# Designing a minibinder against a T4 RNA ligase 1-like N-terminal domain

The target is a T4 RNA ligase 1-like N-terminal domain-containing protein, possibly a single domain of it.

Target sequence: MTNEERMMKYFNADDLVDKGLVTSRYYPDLGLKIYKYARKVFYNNLWHLSPRLLECRGIVVGNEGNVVAWPFTKVFNLGENSTNLPDNKLVTAVEKKNGFLGVVSSHKGELLFSTTGSLDSPYCNLAKETIREQCGNLDLIKKVMGNENMTFMFEICHPSDPHIVQEDHGAYLIGCRYNDSGIMLPEAALDGIAKYLGAKRPHTVREIPFSYAKELAAETRGEGYMIRKPYYPYDLQLKIKSPYYLARKAVMRGKAWKIWDDDIFKRVDEEFYGMVNFIRNNYAEDVWNCLLEQERREILDYYFHNENYMQ

Starting binder, 64 residues: LKEEYLKIMSKFLEIRMQYILAKHSGEEYIELDDGRTYTKEEMKELYKEYKKLVEEYKKEVEKE

Predicted starting complex, target first:
């Protein structure tokens, strides 16, 4: 097989750092630099300024610019940045687990654990711990990663880092990428690797029309779906958030006054109006404003566990 | 572009990775996504077959 070298054996975004479009952090003891796009790129929709911005989501380079870790290229939510697909286009839909991205690569014969912005944060340690607790055969995978020059991507779900939707504790293998070419492995290969590792895998629905993927996302009580090309090169195309996730997020992380503003009913799917009304009927706005996110989560979990009874 | 090339390349990537893992793990049998179980020798032959198919289809695609 010819190497589909996408001219990505080396990566440099220092010019974008100089322009304030990318931040970087250098780790002198490792000889590694990690790039992350600046917040203003996202909020001001500046993606058109360079295609390299989409790669600046935790890409790690060595001193000579060689790629050491190449996590997912940035993709957008459906409808964000004019993102869409034709309804009849075939896709693979992968359940989106509600955790954080843990990245594993090989550097100088050792495993490197990273996130989208750091090589040494508490989230890096949490990813490392979760992967080590769940996965066996890490010595085998370390050897394979080094020989093949690969990056493994996991969604990390841990009780100490709770999110909008509850997930089983563990590490979900969600991607493997060749650093020399950027080629992504298929879901079938991920299933095989996860079997060797003992890693979890998200549910996948392969080779379906995009219209059906949208129906799956509309009906799930998970975060939503990642949408991939169904065949080589398997690129991520977009993500779809579920109405359930969006409804929970609106009341868990939104400003409390917005729940008591009737415009909330324009932002939340009508299936979840009962959730909004439950909050408004059982709590005062100022009480809700003082709740911790975990307390709000517990109240919503109670509501949804009892929702048929609550009607 | 020929959709068969994309499908053959897709299967090749699975086969190659499973063959590499089997080679390093010492396991005698490998299950692929088709639900069938293969010996390492069967996997080696399958890898050779798909590698050749990928090379042939790539030449056809590049002629465009």
């Amino acid at each position: 097989m010819t190497n589909e070298e996408r001219m990505m054996k080396y990566f440099n975004a220092d010019d974008l750092v100089d322009k304030g479009l990318v931040t970087s952090r250098y780790y002198p003891d490792l000889g590694l630099k990690i790039y992350k796009y600046a917040r203003k790129v996202f909020y001001n929709n500046l993606w058109h300024l360079s295609p390299r911005l989409l790669e600046c989501r935790g890409i790690v380079v060595g001193n000579e610019g060689n790629v050491v870790a190449w996590p997912f290229t940035k993709v957008f939510n459906l409808g964000e940045n004019s993102t869409n697909l034709p309804d009849n286009k075939l896709v693979t839909a992968v359940e989106k687990k509600n955790g954080f991205l843990g990245v594993v690569s090989s550097h100088k014969g050792e495993l490197l654990f990273s996130t989208t912005g750091s090589l040494d944060s508490p989230y890096c340690n949490l990813a490392k711990e979760t992967i080590r607790e769940q996965c066996g055969n890490l010595d085998l995978i370390k050897k394979v990663m080094g020989n093949e020059n690969m990056t493994f991507m996991f969604e990390i779900c841990h009780p100490s880092d709770p999110h909008i939707v509850q997930e089983d504790h563990g590490a979900y293998l969600i991607g493997c990428r060749y650093n020399d070419s950027g080629i992504m492995l298929p879901e079938a290969a991920l299933d095989g690797i996860a079997k060797y590792l003992g890693a979890k895998r998200p549910h996948t629905v392969r080779e379906i029309p995009f219209s059906y993927a949208k129906e799956l996302a509309a009906e799930t009580r998970g975060e939503g779906y990642m949408i991939r090309k169904p065949y080589y090169p398997y690129d991520l195309q977009l993500k779809i958030k579920s109405p359930y996730y969006l409804a929970r997020k609106a009341v868990m992380r939104g400003k409390a006054w917005k729940i008591w503003d009737d415009d909330i009913f324009k932002r939340v799917d009508e299936e979840f109006y009962g959730m909004v009304n439950f909050i408004r009927n059982n709590y005062a706005e100022d009480v809700w404003n003082c709740l911790l996110e975990q307390e709000r989560r517990e109240i919503l979990d109670y509501y949804f566990h009892n929702e048929n009874y609550m009607q | 572009l020929k959709e068969e090339y994309l499908k053959i390349m897709s299967k090749f990537l699975e086969i190659r990775m499973q063959y590499i893992l089997a080679k390093h793990s010492g396991e005698e049998y490998i299950e692929l996504d088709d639900g069938r179980t293969y010996t390492k020798e069967e996997m080696k032959e399958l890898y050779k077959e798909y590698k050749k198919l990928v090379e042939e289809y790539k030449k056809e695609v590049e002629k465009e």

Every structure here is a model, and whether a swap helped, hurt or changed nothing was likewise judged by computation, not by experiment.

## Round 1: K7R + Q18E

The first parent, meaning the best design so far, was the starting binder. Both swaps sat on its first helix. K7 lay against the target's Y231, and Q18 rested on the target's G192. K7R kept the positive charge, while Q18E turned a neutral side chain into a negative one.

The pair is predicted to bind worse, so the parent stayed. R7 held on to Y231 and added a hydrogen bond to it, but E18 made only slight contact with the target's A188 and G192. Nearby, the binder's M17 lost the target's M150 and L185. A likely reason is that a charge gains little beside alanine and glycine, though the two swaps were not separated.

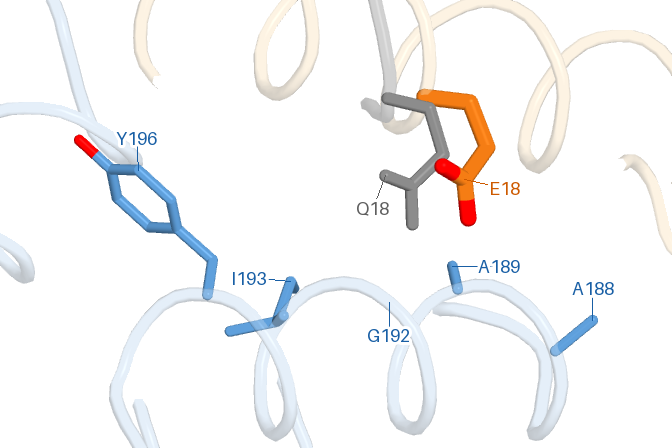
Q18E beside the target's A188, G192 and Y196, with the old side chain in gray, the new one in orange and the target's residues in blue. Here and below, any dashes link polar atoms that lie close in one sampled model; some don't hold up in repeat predictions, and the text doesn't count them.

## Round 2: S10D + F12M

S10, on helix 1, made hydrogen bonds to the target's Y234 and to the backbone of its Y232, and also packed against Y234. F12, two residues along, had no lasting contact with the target.

Predicted affinity is far lower with both swaps in place, and the parent was kept. The variant could not be placed reliably on the target, so its new contacts are unknown. S10D puts a negative charge where a small neutral side chain had been, which may be part of the trouble, but F12M came with it.

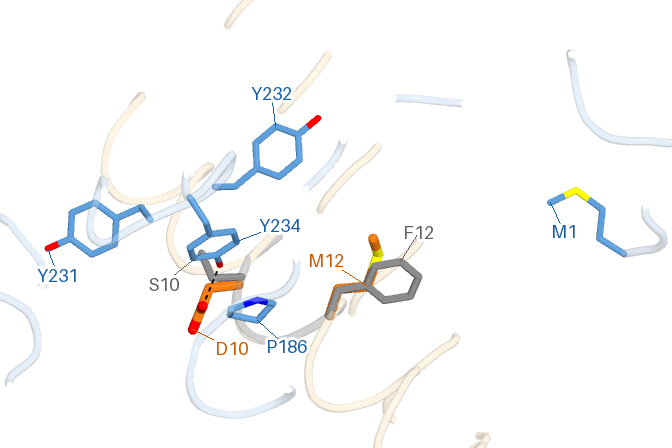
S10D and F12M near the target's Y231, Y232 and Y234.

## Round 3: E14I + E27V

E14, midway along helix 1, lay against the target's A188. E27, in the loop after that helix, packed on the target's Y196. Both swaps replaced a negative charge with a greasy, branched side chain.

This variant is expected to be a weaker binder, and the parent stayed. Yet I14 kept A188 and added the target's P186, and V27 still covered Y196. The contacts at the swapped positions therefore don't explain the loss. Elsewhere, the binder's R16 gave up its hydrogen bond to the target's Y178, which may have contributed.

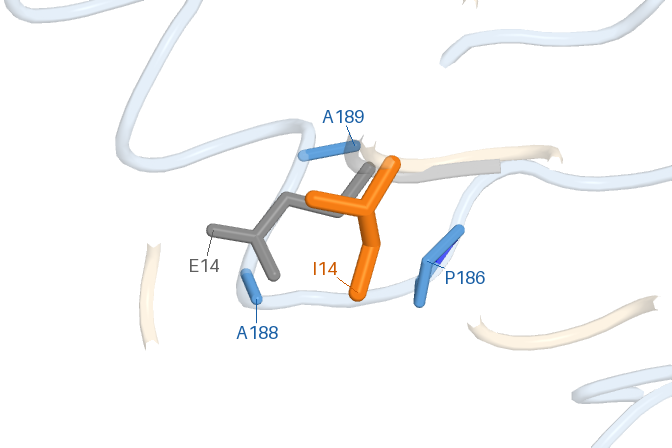
E14I facing the target's P186, A188 and A189.

## Round 4: Y19L + E31K

Y19, on helix 1, had no lasting contact with the target. E31, on the binder's first strand, formed a salt bridge with the target's K195, and E31K reversed its charge.

The double swap is predicted to bind better, and it became the parent. L19 still touched nothing steadily, and K31 only grazed the target's A188. The whole binder shifted: its K2, E3 and L6 reached the target's N3 or M7, while S10 lost its hydrogen bond to the backbone of Y232. The contacts don't show which change mattered, but the E31 salt bridge was evidently not essential to the prediction.

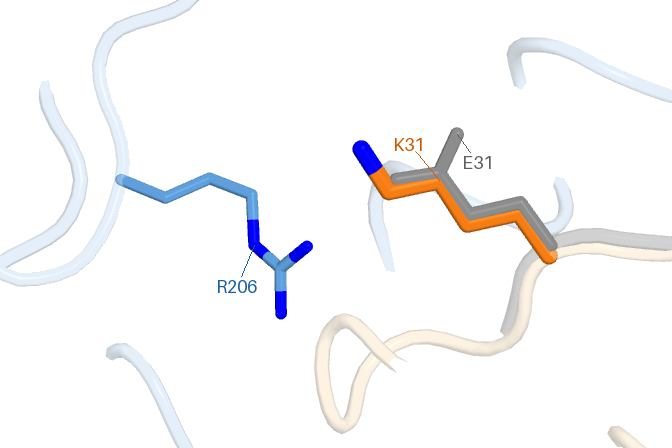
E31K near the target's R206, with the old binder laid onto the new pose.

## Round 5: H24A + S25A

These neighbors lie at the end of helix 1. In the new parent, H24 packed on the target's Y196, and S25 had no steady partner. Both swaps trimmed the side chain to a methyl group.

Together they are predicted to be deleterious, so the parent remained. A24 now touched the target's L140, and A25 took over the contact with Y196. The binder also shifted again, with S10 regaining its hydrogen bond to the backbone of Y232 while K2, E3 and L6 let go of the target's N3 and M7. With contacts both won and lost, the picture gives no clear reason.

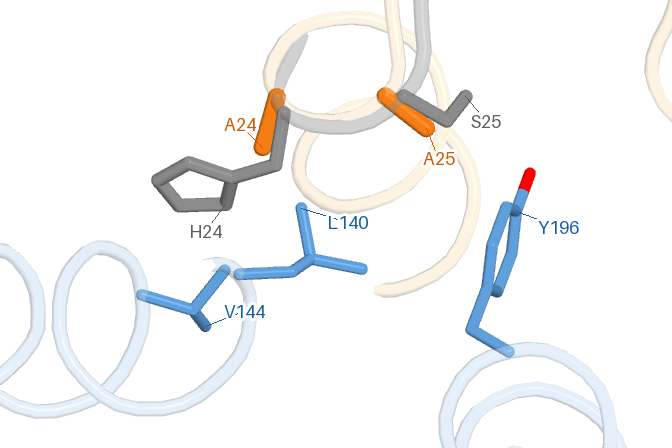
H24A and S25A near the target's L140, V144 and Y196, with the old binder laid onto the new pose.

## Round 6: S25A + K44F

S25A appeared again, this time with K44F on the second helix. Neither S25 nor K44 had a steady contact with the target in the parent.

The variant is predicted to bind far more weakly, and the parent was unchanged. A25 packed on the target's Y196, as it had in round 5, while F44 touched nothing on the target. The pose moved much as before. The interface doesn't account for so large a drop. One possibility is that a big greasy side chain in place of a charged one, away from the target, harms the binder itself.

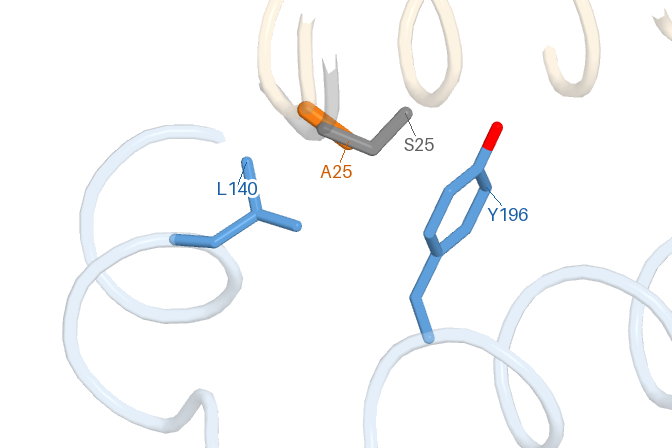
S25A beside the target's L140 and Y196, with the old binder laid onto the new pose.

## Round 7: K2Y + G35W

K2, near the start of helix 1, packed on the target's M7. G35, on the binder's second strand, had no steady contact. Each swap brought in a large aromatic ring.

Predicted affinity is much lower, and the parent stayed. Neither Y2 nor W35 found a steady place on the target. The binder's E3 lost its hydrogen bond to the target's N3, and L6 lost both N3 and M7. S25 and I20 gained contacts with Y196 and E148, which evidently did not make up for it. Added bulk that meets nothing on the target is a plausible cost here.

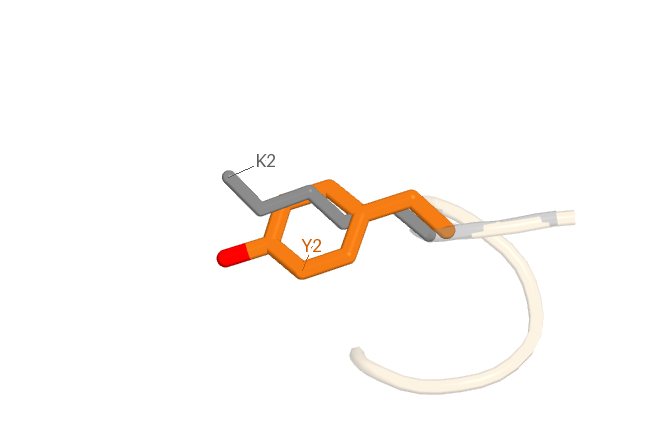
K2Y, with no target residue close enough to be drawn and the old binder laid onto the new pose.

## Round 8: L6E + E14Y + Q18M + V54A

Three of these swaps were on helix 1. L6 packed on the target's N3, M7 and Y232, E14 on its P186, and Q18 made a hydrogen bond to the backbone of A188. V54, on helix 2, had no steady contact.

The set is expected to be a stronger binder and became the parent. E6 formed a salt bridge with the target's K229 and stayed against Y232. Y14 packed on A188 and A189, M18 lay on G192, and A54 touched nothing. S10 also recovered its hydrogen bond to the backbone of Y232. Opposite charges at E6 and K229 probably suit each other, but four swaps came together and none can be credited alone.

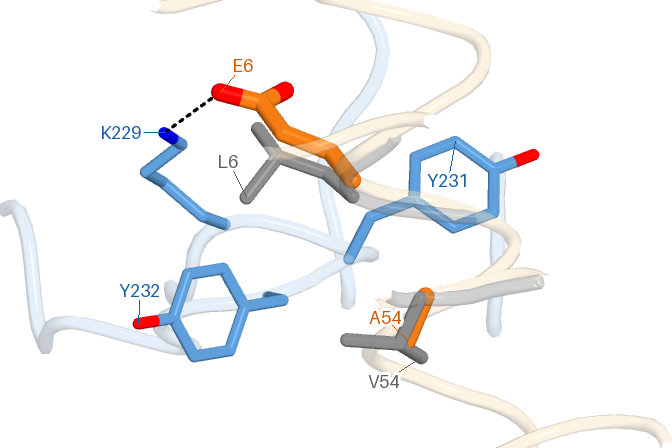
L6E and V54A, with the target's K229, Y231 and Y232 and the old binder laid onto the new pose.

## Round 9: Y5M + E6Y + M9S + L13A

All four swaps fell on helix 1, facing the target's tyrosines. Y5 lightly touched Y232, E6 held its salt bridge with K229 and packed on Y232, and M9 and L13 both packed on Y232.

The result is predicted to bind far worse, so the parent was kept. M5 had no steady contact, Y6 moved to Y231, the backbone of S9 made a hydrogen bond to Y234, and A13 packed on P186. S10 lost its bond to the backbone of Y232. The smaller side chains at 9 and 13 probably left Y232 poorly covered, and E6's charge was gone too.

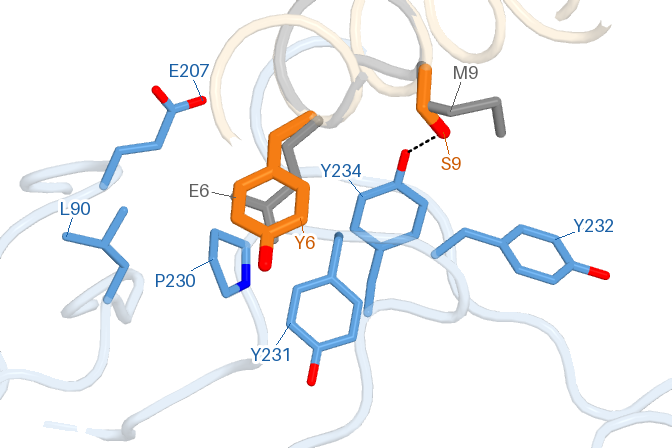
E6Y and M9S among the target's Y231, Y232 and Y234, with the old binder laid onto the new pose.

## Round 10: M18N + I20R

On helix 1, M18 lay on the target's G192, while I20 packed on its V144 and E148. The swaps made one position polar and the other positively charged.

The pair is predicted to bind more weakly, and the parent stayed. N18 lost its steady contact. R20 did well on paper, with a salt bridge to E148 and hydrogen bonds to the backbones of V144 and M145. However, the binder's R16 lost its own salt bridge with E148, and M17 lost M150 and L185. Two arginines sharing one negative charge probably brought little net gain.

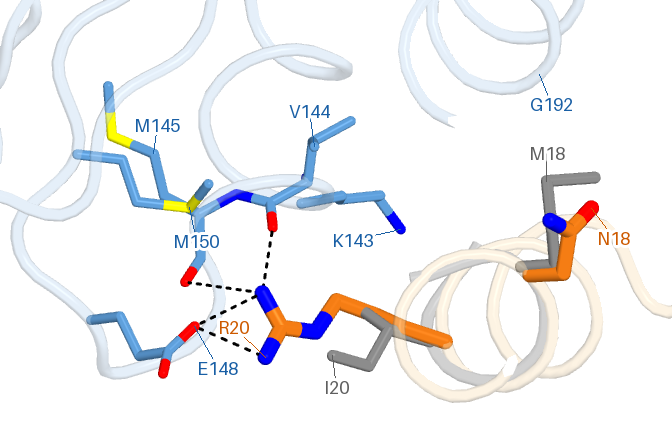
M18N and I20R near the target's V144, M145, E148 and G192.

## Round 11: S10Y + L21Y

S10 was still bonded to the target's Y234 and the backbone of Y232. L21, further along helix 1, packed on the target's I193 and Y196. Both became tyrosine.

Predicted affinity is far lower, leaving the parent in place. The variant had no trustworthy placement, so nothing can be said about its contacts. Tyrosine is much larger than serine, and crowding at position 10 is one possible cause, but L21Y may share the blame.

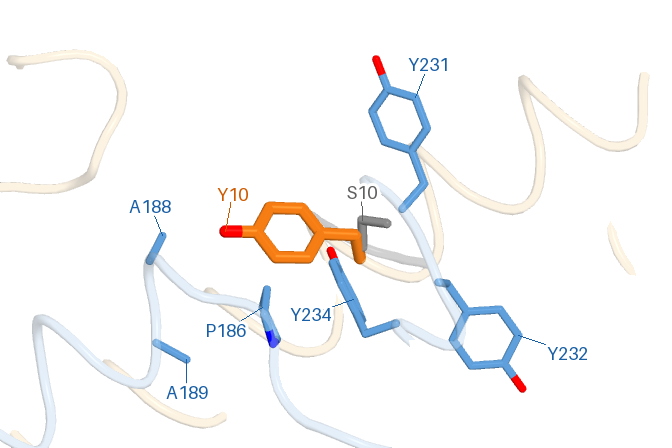
S10Y near the target's Y231, Y232 and Y234, with the variant laid onto the earlier design's pose.

## Round 12: H24A + K63A

H24A returned, now in a parent where H24 packed on the target's L140 and V144. Its partner, K63A, was near the far end of helix 2, where K63 had no steady contact.

This time the variant is predicted to bind more tightly, and it became the parent. A24 made only light contact with L140, K143 and V144, M17 lost V144, and A63 touched nothing. Fewer contacts accompanied a better prediction, so the interface doesn't explain the gain. H24's packing seems dispensable in this setting, although H24A had been part of a losing pair in round 5.

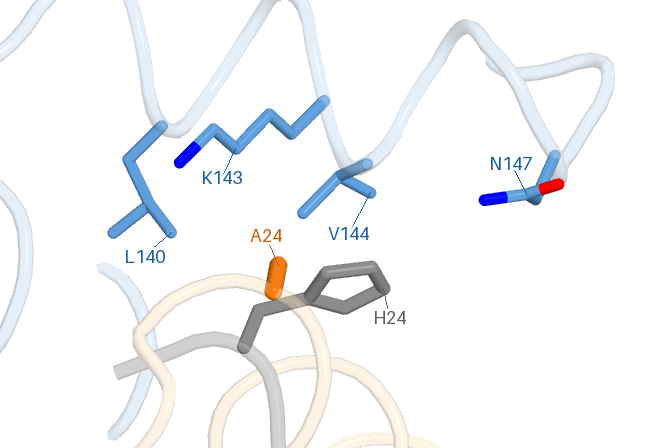
H24A near the target's L140, K143 and V144.

## Round 13: K23R + E27D

K23, on helix 1, had no steady contact. E27, in the following loop, made a hydrogen bond to the target's Y196 and packed on it. Each swap kept its residue's charge.

The pair is predicted to be neutral, and the parent was retained. R23 remained without a partner, and D27 kept both of E27's contacts with Y196. Like-for-like chemistry probably explains why so little changed.

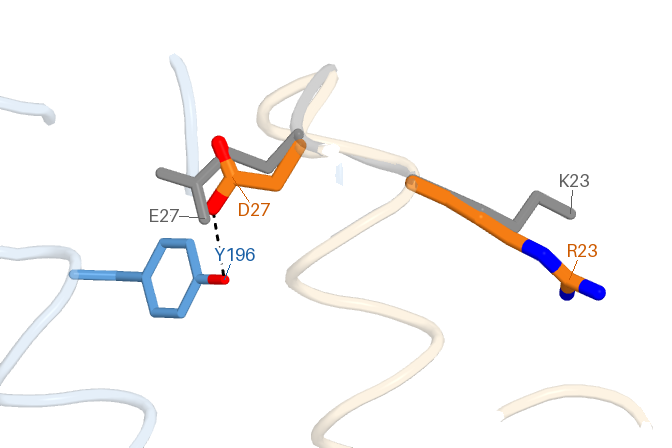
K23R and E27D near the target's Y196.

## Round 14: T39S + E55K

T39, on the second strand, and E55, on the second helix, both lacked steady contacts with the target. T39S was a small trim, while E55K reversed a charge.

No real difference in binding is predicted, so the parent stayed. S39 and K55 had no steady contacts either. With no interface there to disturb, a neutral result is reasonable.

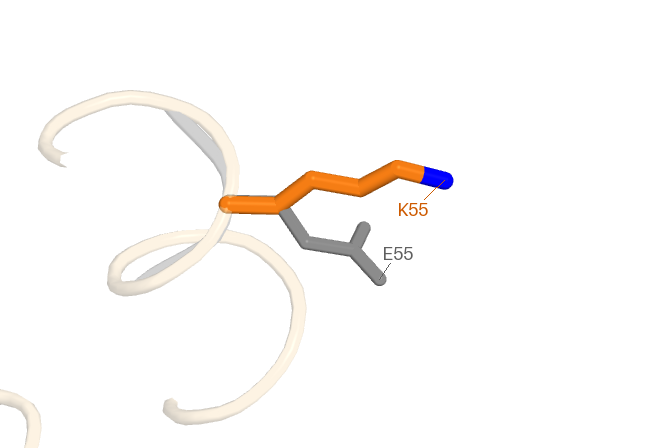
E55K, with no target residue close enough to be drawn.

## Round 15: M17L + D33I

M17, near the middle of helix 1, packed on the target's M150, L185, A189 and I193. D33, in a loop, just brushed A188.

The double swap is predicted to be strongly deleterious, and the parent held. L17 kept M150 and I193 and picked up V144, but lost L185 and A189. I33 packed on A188 and A189, while Y14 lost A188 and S10 lost its hydrogen bond to the backbone of Y232. Leucine's shorter reach may not fill the space methionine did, though D33I could also be at fault.

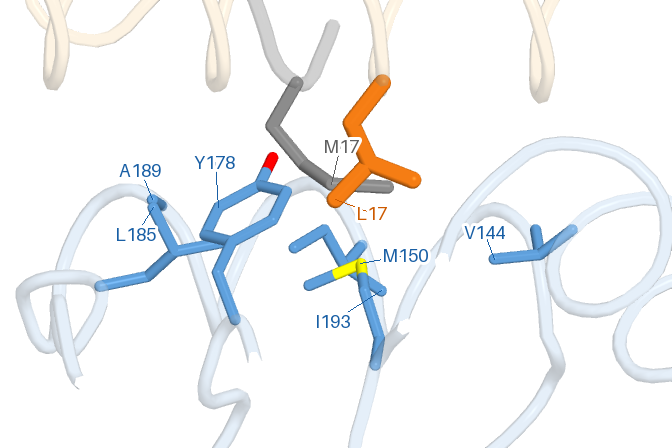
M17L among the target's M150, L185, A189 and I193.

## Round 16: S10A + M17F

Here S10, with its hydrogen bonds to Y234 and the backbone of Y232, changed together with M17, which was packed on the target's M150, L185, A189 and I193.

The variant is expected to be a weaker binder, and the parent stayed. A10 packed on Y231 and Y234, and its backbone made a hydrogen bond to Y234. F17 kept M150, L185 and I193 but lost A189. Alanine has no hydroxyl, so the side-chain hydrogen bonds were lost, which probably hurt, though M17F's share is unknown.

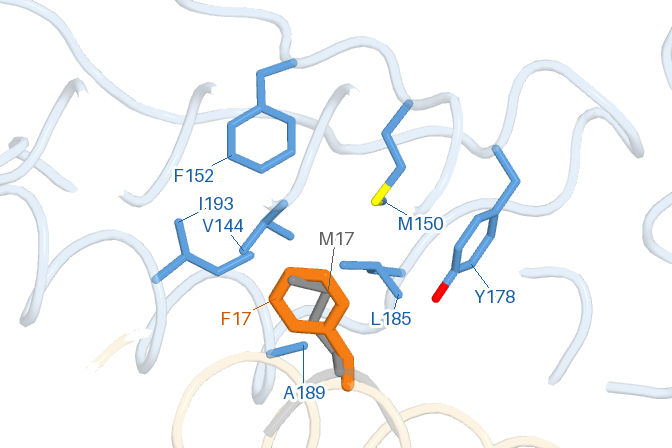
M17F among the target's M150, L185, A189 and I193.

## The final design

The best design overall was the parent set in round 12. It carries Y19L, E31K, L6E, E14Y, Q18M, V54A, H24A and K63A, and is predicted to bind far better than the starting binder.

Final binder: LKEEYEKIMSKFLYIRMMLILAKASGEEYIKLDDGRTYTKEEMKELYKEYKKLAEEYKKEVEAE

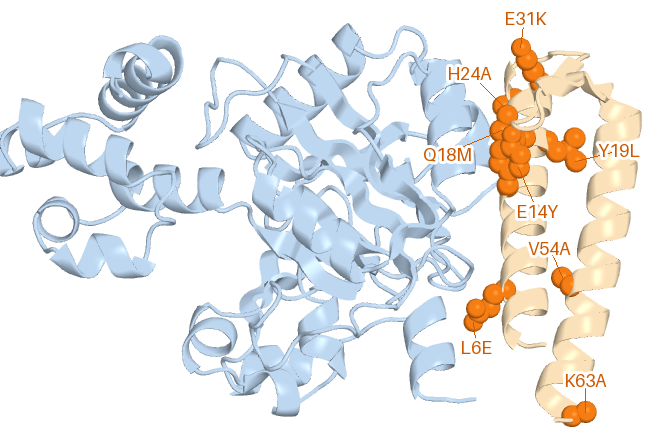
The whole final complex, with the target in pale blue, the binder in pale orange and the side chains that differ from the start shown as orange spheres.

## What this target wants from a binder

The predictions favor a first helix that carries nearly all of the interface. At its early end, the target's Y231, Y232 and Y234 favor broad, greasy cover from M9 and L13, with a small hydroxyl at position 10. Aspartate, tyrosine and alanine at 10 all sat in losing variants, each with other swaps. Position 6 tolerates a glutamate, which may benefit from the nearby K229.

In the middle, position 17 favors methionine, which packs on M150, L185, A189 and I193; leucine and phenylalanine both came with losses. Position 18, over G192, seems to want an uncharged side chain with some greasy reach, since glutamate and asparagine appeared in losing pairs and methionine in a winning set. Tyrosine at 14 covers A188 and A189. R16 is best left as the single partner for E148, with I20 staying greasy beside it.

Toward the helix's end, L21 covers I193 and Y196, and an acidic residue at 27 can bond to Y196. Position 24 can be small, though the evidence is mixed.

What to avoid is a charge over G192, a second arginine competing for E148, and large aromatics at positions that don't meet the target. Most swaps were tested in company, so these are leanings to test one at a time.